Side-chain substitutions in a minibinder against a Comamonas testosteroni tail fiber domain-containing protein

The target, a tail fiber domain-containing protein from Comamonas testosteroni, is represented by the sequence: MMGAAYLGRPVGNNTPTQFTSDREQKRDIQAASTKGALSAVKDTPVALWRYKENAAAADGGAVHVGPMAQDLQRNAGNAVAPEGKKIDLISANGLLMGSIQELSKQVDSIASSVGGSHGTGKSGQYRGGKQFVAALAHESGSLN

The starting minibinder has 64 residues in three helices: SIPDGEQQFNRLFYITKIVSEIADYVKAGNRAEGIRIAEESLRLFPDDKTIRKAFEHMLGILRS

Co-folded model of the target and the binder:
Amino acid sequence: MMGAAYLGRPVGNNTPTQFTSDREQKRDIQAASTKGALSAVKDTPVALWRYKENAAAADGGAVHVGPMAQDLQRNAGNAVAPEGKKIDLISANGLLMGSIQELSKQVDSIASSVGGSHGTGKSGQYRGGKQFVAALAHESGSLN
Amino acid sequence: SIPDGEQQFNRLFYITKIVSEIADYVKAGNRAEGIRIAEESLRLFPDDKTIRKAFEHMLGILRS
């Protein structure tokens, strides 16, 4: 109905440095499973690699870390890793955002397990899950 | 840039996966393995400030 003319609008509607995340531009919105997101991350192998010397991305043998697209496709789906050969950063970052919500709870669980009983007034250390996520955000200063 | 975005995704993916593995070991009563894994991560990436902060934070919890 509003198809071709609307879909034909210019690329970079808001500028090349921004992309739309407006609810009104999206349809079929459903809540995502954050436990499912973390499960997909936990089930996906993480690897260390170096680019081959003849690769376009060659960088003198630097070590990189991360998942392979094939493994991520299997555990998180085609939208995150299309064709099992590339990673869609929009969907993949959504996966990580959901996973980090659950990760904060797991850090709290670790802290409780190690700290022992409550009732001694030892709760509220700066090392809880909220502080962990905040520390990641601070050190990743290139994230808005 | 695209390289920065990929690097950040990979870094956070690694942190998320490894911390969740530490949590599993702690839940199973194996805090020592959690510590070993966090220390290994620091050794593998000595110059990555985000990875260092993450696992120094985890070691602060695990060694308390």
């Amino acid at each position: 109905m509003m198809g071709a003319a609307y879909l034909g609008r210019p690329v970079g509607n808001n500028t090349p440095t921004q992309f739309t995340s407006d609810r009104e531009q999206k349809r079929d919105i459903q809540a995502a499973s954050t436990k499912g997101a973390l499960s997909a991350v936990k089930d996906t192998p993480v690897a260390l690699w170096r680019y081959k010397e003849n690769a376009a991305a060659a960088d003198g043998g630097a070590v990189h870390v991360g998942p392979m697209a094939q493994d991520l496709q299997r555990n998180a789906g085609n939208a995150v890793a299309p064709e099992g050969k590339k990673i869609d950063l929009i969907s993949a970052n959504g996966l990580l955002m959901g996973s980090i919500q659950e990760l904060s709870k797991q850090v709290d669980s670790i802290a409780s397990s190690v700290g022992g009983s409550h009732g001694t007034g030892k709760s509220g250390q700066y090392r809880g899950g909220k502080q962990f996520v905040a520390a990641l955000a601070h050190e990743s200063g290139s994230l808005n | 840039s695209i390289p920065d975005g990929e690097q950040q995704f990979n870094r956070l993916f690694y942190i998320t996966k490894i911390v969740s593995e530490i949590a599993d070991y702690v839940k199973a009563g194996n805090r020592a393995e959690g510590i070993r894994i966090a220390e290994e991560s620091l050794r593998l990436f000595p110059d990555d400030k985000t990875i260092r902060k993450a696992f120094e934070h985890m070691l602060g919890i695990l060694r308390s």

The site is largely helical and hydrophobic. The binder's first helix runs from a patch formed by target Val41, Val46, Pro67 and Leu96, past target Lys42, to target Leu103 and Ile110. A binder loop meets target strand residues Leu48 and Val65, and the third helix lies against target Phe132. All structures and binding effects described here come from computation, not experiment. Each mutant is made from, and compared with, the best design so far, called the incumbent.

(1) N10I replaces binder Asn10, which lies in the first helix against target Val65 and Gly66. The predicted outcome is a loss of affinity. Isoleucine keeps the Val65 contact but leaves Gly66, and binder Phe45 parts from target Leu48. A branched hydrocarbon may fit this strand less well than an amide.

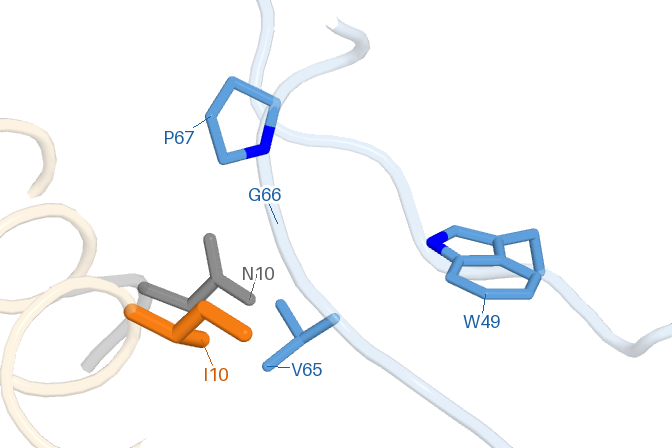
N10I is shown with target Val65 and Gly66, the old side chain in gray, the new in orange and target residues in blue. Throughout, dashed lines are the polar contacts of just the one model drawn; the text counts only contacts that most of the models share.

(2) S20H and A54M enlarge binder Ser20, beside target Lys42, and binder Ala54, against target Phe132. The computed effect on binding is unfavorable. Histidine exchanges Lys42 for target Leu38, Leu103 and Gln106, while methionine adds target Ala135 and Leu136. Neighboring binder residues lose their contacts with Leu103 and Ala135, which suggests crowding, although neither substitution can be blamed alone.

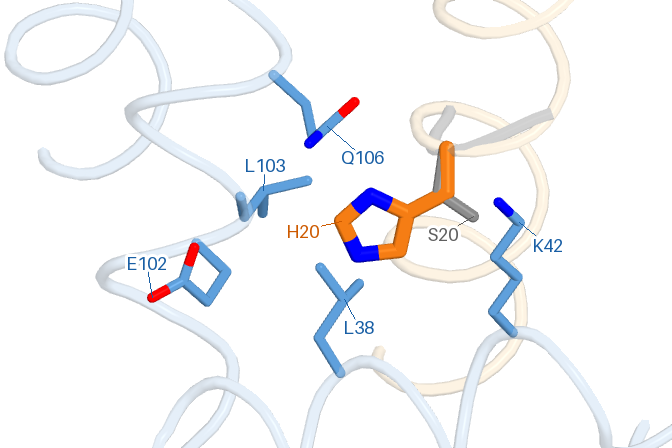
S20H is shown among target Leu38, Lys42, Leu103 and Gln106.

(3) L12R and L62H alter the first and third helices, where binder Leu12 grazes target Leu96 and Leu143 and binder Leu62 just reaches target Ile110 and Val114. If both are applied, binding is expected to fall sharply. The mutant cannot be placed reliably, so its contacts are unknown. Charged or polar bulk may disturb the interface or the binder's own packing.

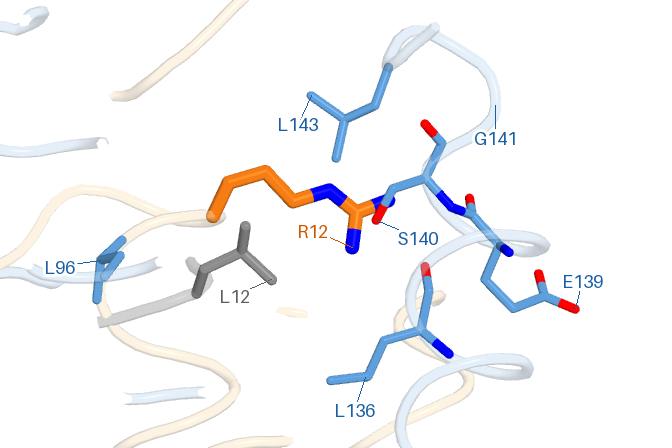
L12R, laid onto the incumbent's pose, is shown near target Leu96, Leu136, Ser140 and Leu143.

(4) N10V returns to binder Asn10 and its contacts with target Val65 and Gly66. The prediction is reduced affinity. Like isoleucine, valine retains only Val65, and binder Tyr14 and Phe45 lose target Val46 and Leu48, respectively. Together, the two mutants suggest that a nonpolar side chain branched near the backbone is a poor substitute here.

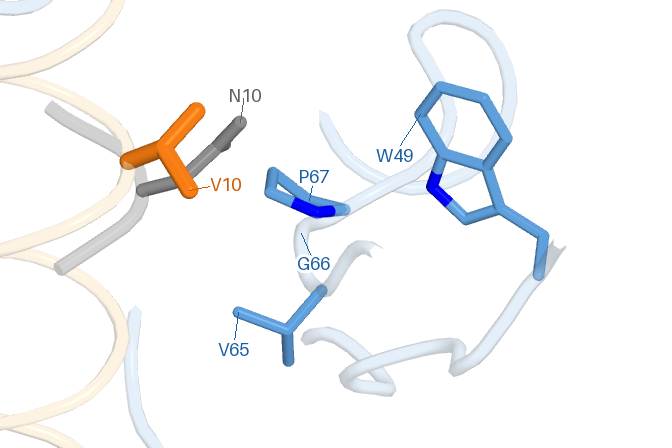
N10V is shown beside target Trp49, Val65, Gly66 and Pro67.

(5) D24P replaces binder Asp24, which forms a salt bridge from the first helix to target Lys42. Evaluated for modelled binding, the substitution is unfavorable. Proline makes no lasting target contact. The lost charge pair is a likely cause, as is proline's inability to donate a backbone hydrogen bond within the helix.

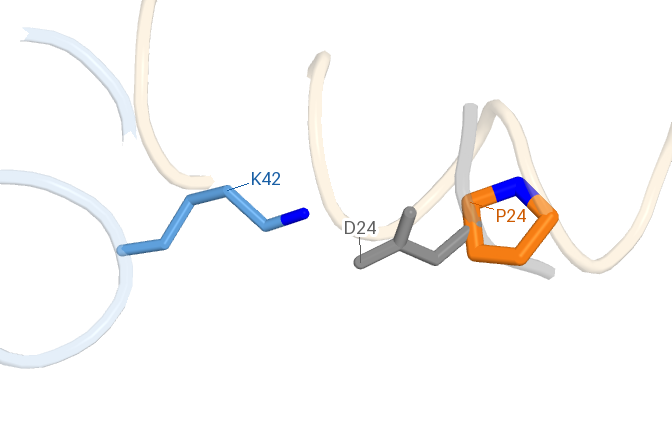
D24P is shown opposite target Lys42.

(6) H57L and G60A lie in the third helix, where binder His57 touches target Arg127, Gln131 and Phe132, and binder Gly60 skims the same arginine. With both applied, binding is predicted to go down. Leucine keeps only Phe132, and alanine has no persistent partner. Losing the polar neighbors may matter, but the two effects are not separated.

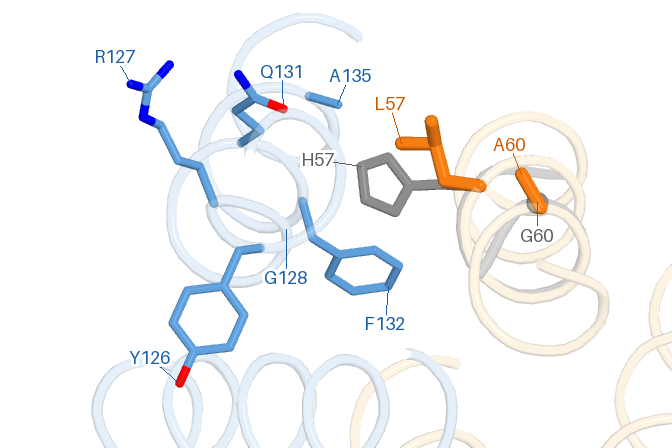
H57L and G60A are shown with target Arg127, Gln131 and Phe132.

(7) H57I changes binder His57 alone, at its contact with target Arg127, Gln131 and Phe132. The computed result is a loss of affinity. Isoleucine meets target Tyr126 and Phe132, while binder Met58 loses target Val107 and binder Ile61 loses target Arg127. This partly polar edge appears ill suited to an aliphatic side chain.

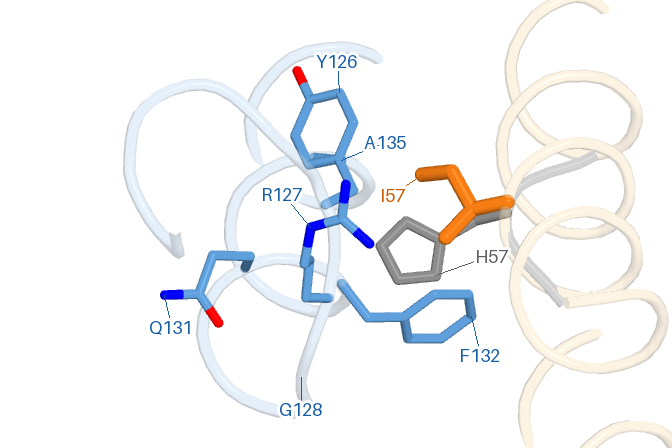
H57I is shown with target Tyr126, Arg127, Gln131 and Phe132.

(8) F45V shortens binder Phe45, the loop residue spanning target Leu48 and Val65. The call on predicted binding is unfavorable. Valine reaches only Val65, and new hydrophobic contacts elsewhere do not compensate. The broad ring probably covers this strand surface more effectively.

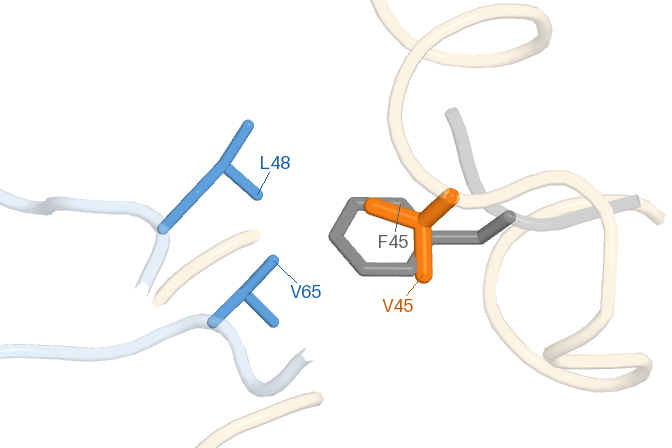
F45V is shown against target Leu48 and Val65.

(9) F13Q and Y14H replace adjacent aromatics in the first helix. Binder Phe13 sits among target Val41, Thr44, Val46, Pro67 and Leu96, and binder Tyr14 rests on target Val46 and Val65. If both are made, binding is expected to drop steeply. The binder shifts, glutamine hydrogen-bonds to the backbone of target Lys42, and histidine finds no stable contact. Binder Phe9 also loses target Ile87 and Ala92. The rings, taken together, probably anchor the helix.

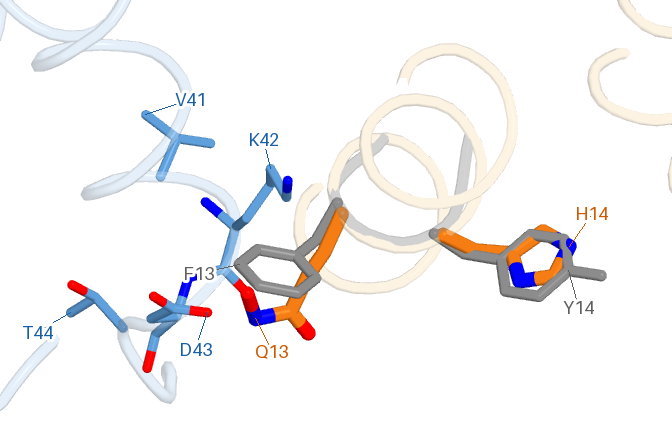
F13Q and Y14H are shown near target Val41, Lys42, Asp43 and Thr44, with the old binder laid onto the new pose.

(10) R31M changes binder Arg31, which touches target Val114 from the second helix, and I61E changes binder Ile61, which touches target Ile110, Ala111 and Arg127 from the third. The predicted outcome is essentially unchanged affinity, and the starting design remains the incumbent. Methionine meets target Gln125, and glutamate hydrogen-bonds to the backbone of target Gly128. The new interactions may roughly offset those lost.

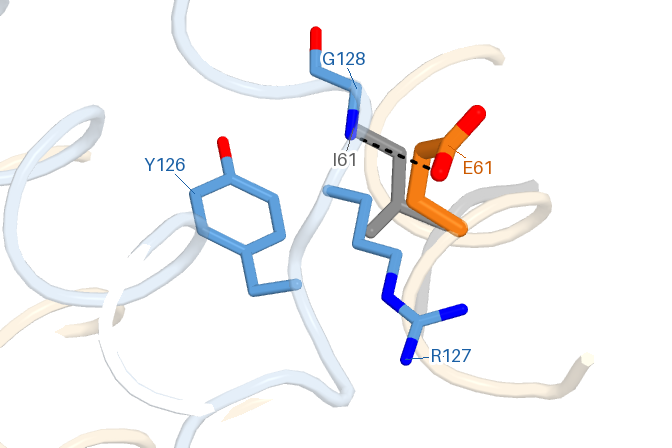
I61E is shown with target Tyr126, Arg127 and Gly128, the old binder laid onto the new pose.

(11) L12N places a small amide at binder Leu12, which only brushes target Leu96 and Leu143. The computed effect on binding is favorable, and this mutant becomes the incumbent. Asparagine lightly touches target Leu96, Leu136 and Ser140, while target Phe132 gains contact with binder Ile15 and loses binder Ala54. A compact polar group may suit the nearby serine, but such faint contacts do not clearly explain the gain.

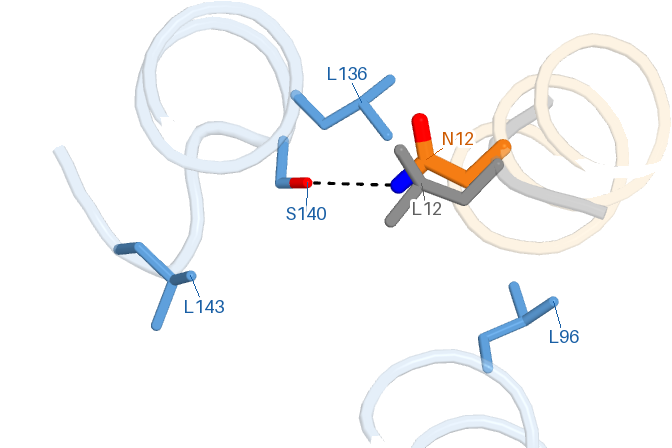
L12N is shown among target Leu96, Leu136, Ser140 and Leu143.

(12) P3N and F45L alter two loops. Binder Pro3 has no regular target partner, and binder Phe45 touches only target Val65 in this incumbent. With the pair applied, binding is predicted to decline. Asparagine stays unengaged, whereas leucine reaches both target Leu48 and Val65. The contacts do not account for the loss, which could reflect the missing ring or a more flexible loop.

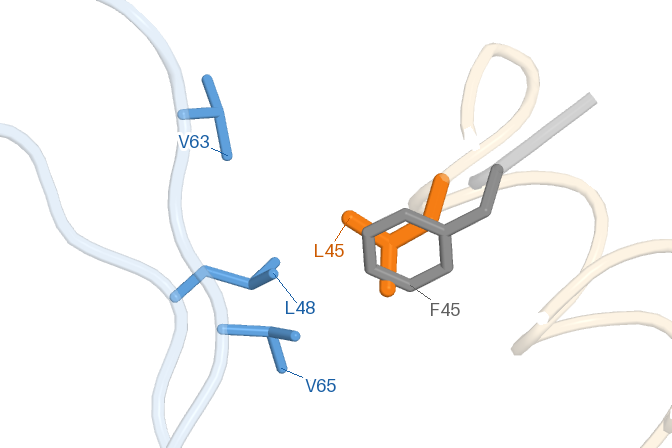
F45L is shown beside target Leu48, Val63 and Val65.

(13) I15L and S20E modify the first helix, where binder Ile15 lies against target Phe132 and Leu136 and binder Ser20 against target Lys42. The prediction is a large loss of affinity. Leucine keeps only Leu136, while glutamate forms a salt bridge with Lys42 and touches target Leu103. Binder Thr16 loses target Val41, and binder Ile61 loses target Ile110 and Ala111. The added charge pair apparently cannot repay the disturbed packing, whichever substitution causes it.

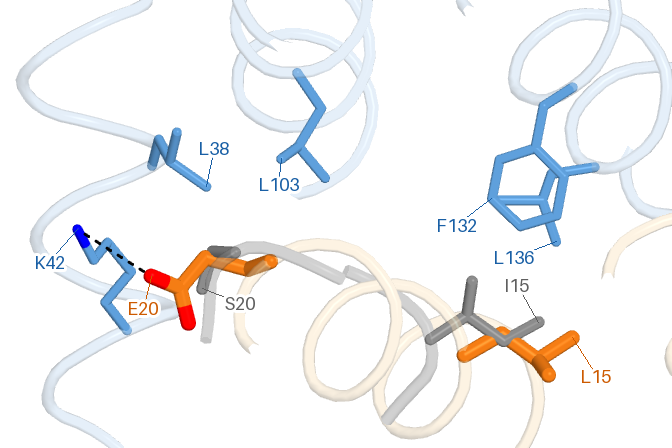
I15L and S20E are shown with target Lys42, Leu103, Phe132 and Leu136.

(14) V26I enlarges binder Val26, against target Ile110, and F45L again replaces binder Phe45, against target Val65. The modelled effect on binding is unfavorable. The binder changes position, and isoleucine scarcely reaches Ile110, although leucine spans target Leu48 and Val65. Binder Ala23 and Arg31 lose target Ile110 and Val114, respectively. Every mutant lacking Phe45 has fared worse, suggesting a preference for the ring, but F45L has not been isolated.

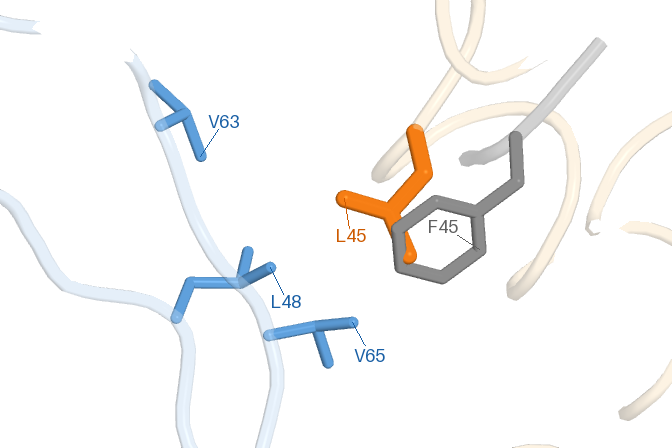
F45L is shown in this mutant with target Leu48, Val63 and Val65.

(15) V19L and A23V enlarge residues a turn apart in the first helix. Binder Val19 contacts target Leu103 and Phe132, and binder Ala23 contacts target Ile110. If both are applied, binding is expected to go up, and they join L12N in the incumbent. Leucine keeps the same partners, valine adds target Gln106, and binder Lys27 and Met58 meet target Ile110. Modest extra hydrophobic volume probably fills this seam better, though the credit belongs to the pair.

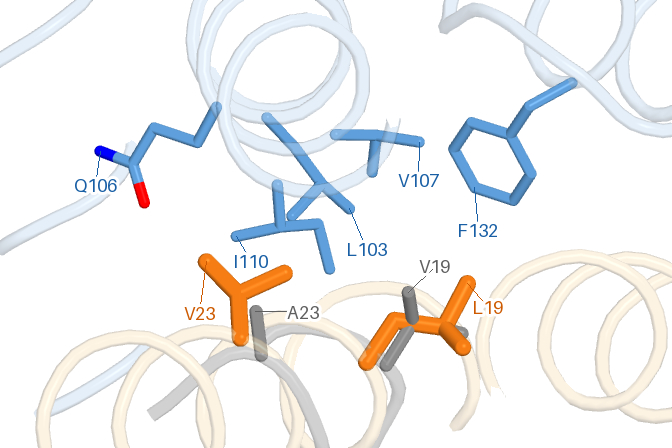
V19L and A23V are shown against target Leu103, Gln106, Ile110 and Phe132.

(16) K53R replaces binder Lys53, which in the incumbent forms a salt bridge from the third helix to target Glu139. The predicted outcome is no appreciable change in affinity, and the incumbent stands. Arginine keeps the charge but has no consistent target contact, which suggests that this bridge contributes little.

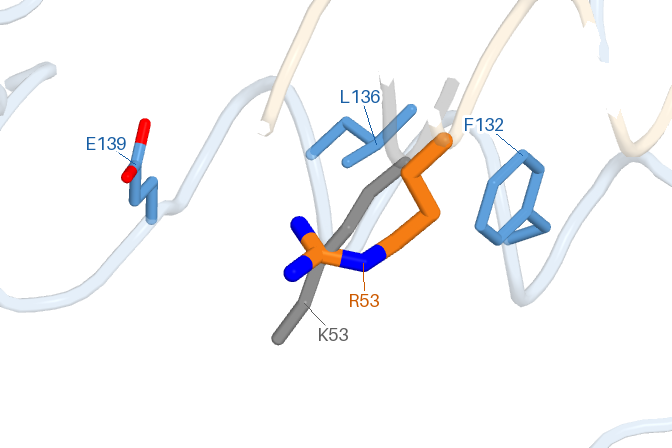
K53R is shown near target Phe132, Leu136 and Glu139.

(17) E6A and H57D replace binder Glu6, now hydrogen-bonded to target Tyr51, and binder His57, now touching only target Phe132. The call on computed binding is favorable, and both are carried forward. Alanine grazes target Leu89, aspartate stays against Phe132, and binder Lys53 loses its bridge to target Glu139. Aspartate may suit the polar edge near target Arg127 better than the aliphatic replacements do, but the contacts neither explain the gain nor assign it to one substitution.

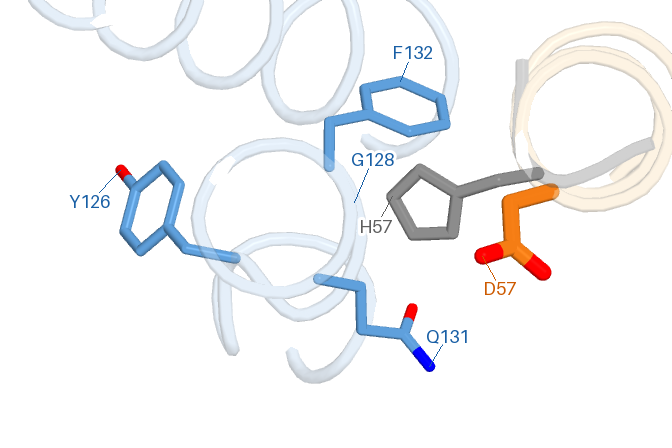
H57D is shown with target Tyr126, Gly128, Gln131 and Phe132.

The best design overall carries E6A, L12N, V19L, A23V and H57D: SIPDGAQQFNRNFYITKILSEIVDYVKAGNRAEGIRIAEESLRLFPDDKTIRKAFEDMLGILRS

It is predicted to bind far better than the starting design, and its interface is modelled with confidence. In that model, binder Asn10 hydrogen-bonds to the backbone of target Val65 and binder Asn12 to target Ser140, a plausible reason for favoring amides at both positions.

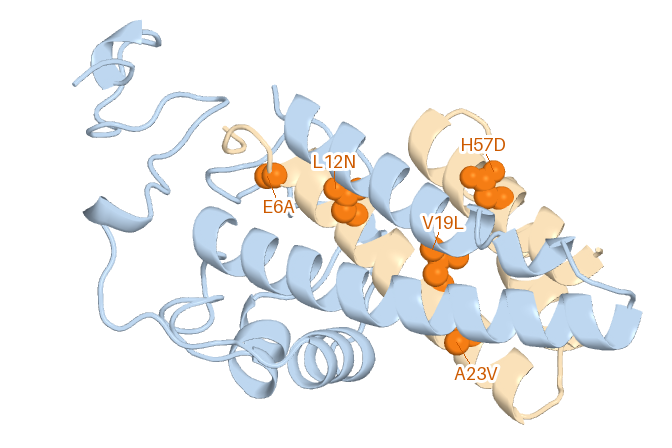
The whole final complex is shown with the target in pale blue, the binder in pale orange and side chains that differ from the start as orange spheres.

The predictions favor a binder whose first helix carries most of the interface. Binder Phe13 and Tyr14 supply aromatic surface around target Val46, alongside binder Phe9, which is well packed but untested. Small amides suit binder positions 10 and 12, leucine and valine together suit 19 and 23, and aspartate at 24 pairs with target Lys42. Beyond that helix, the models favor phenylalanine at binder position 45 and a polar residue at 57, with aspartate there tested only alongside alanine at 6. Binder position 53, and 31 and 61 jointly, tolerate the substitutions tried.

The predictions disfavor branched hydrocarbons at binder positions 10 and 57, proline at 24, a smaller aliphatic residue at 45, and joint polar replacement of 13 and 14. On evidence from paired substitutions only, they also caution against arginine at 12, histidine at 62 and larger side chains at 20, even where these add contacts.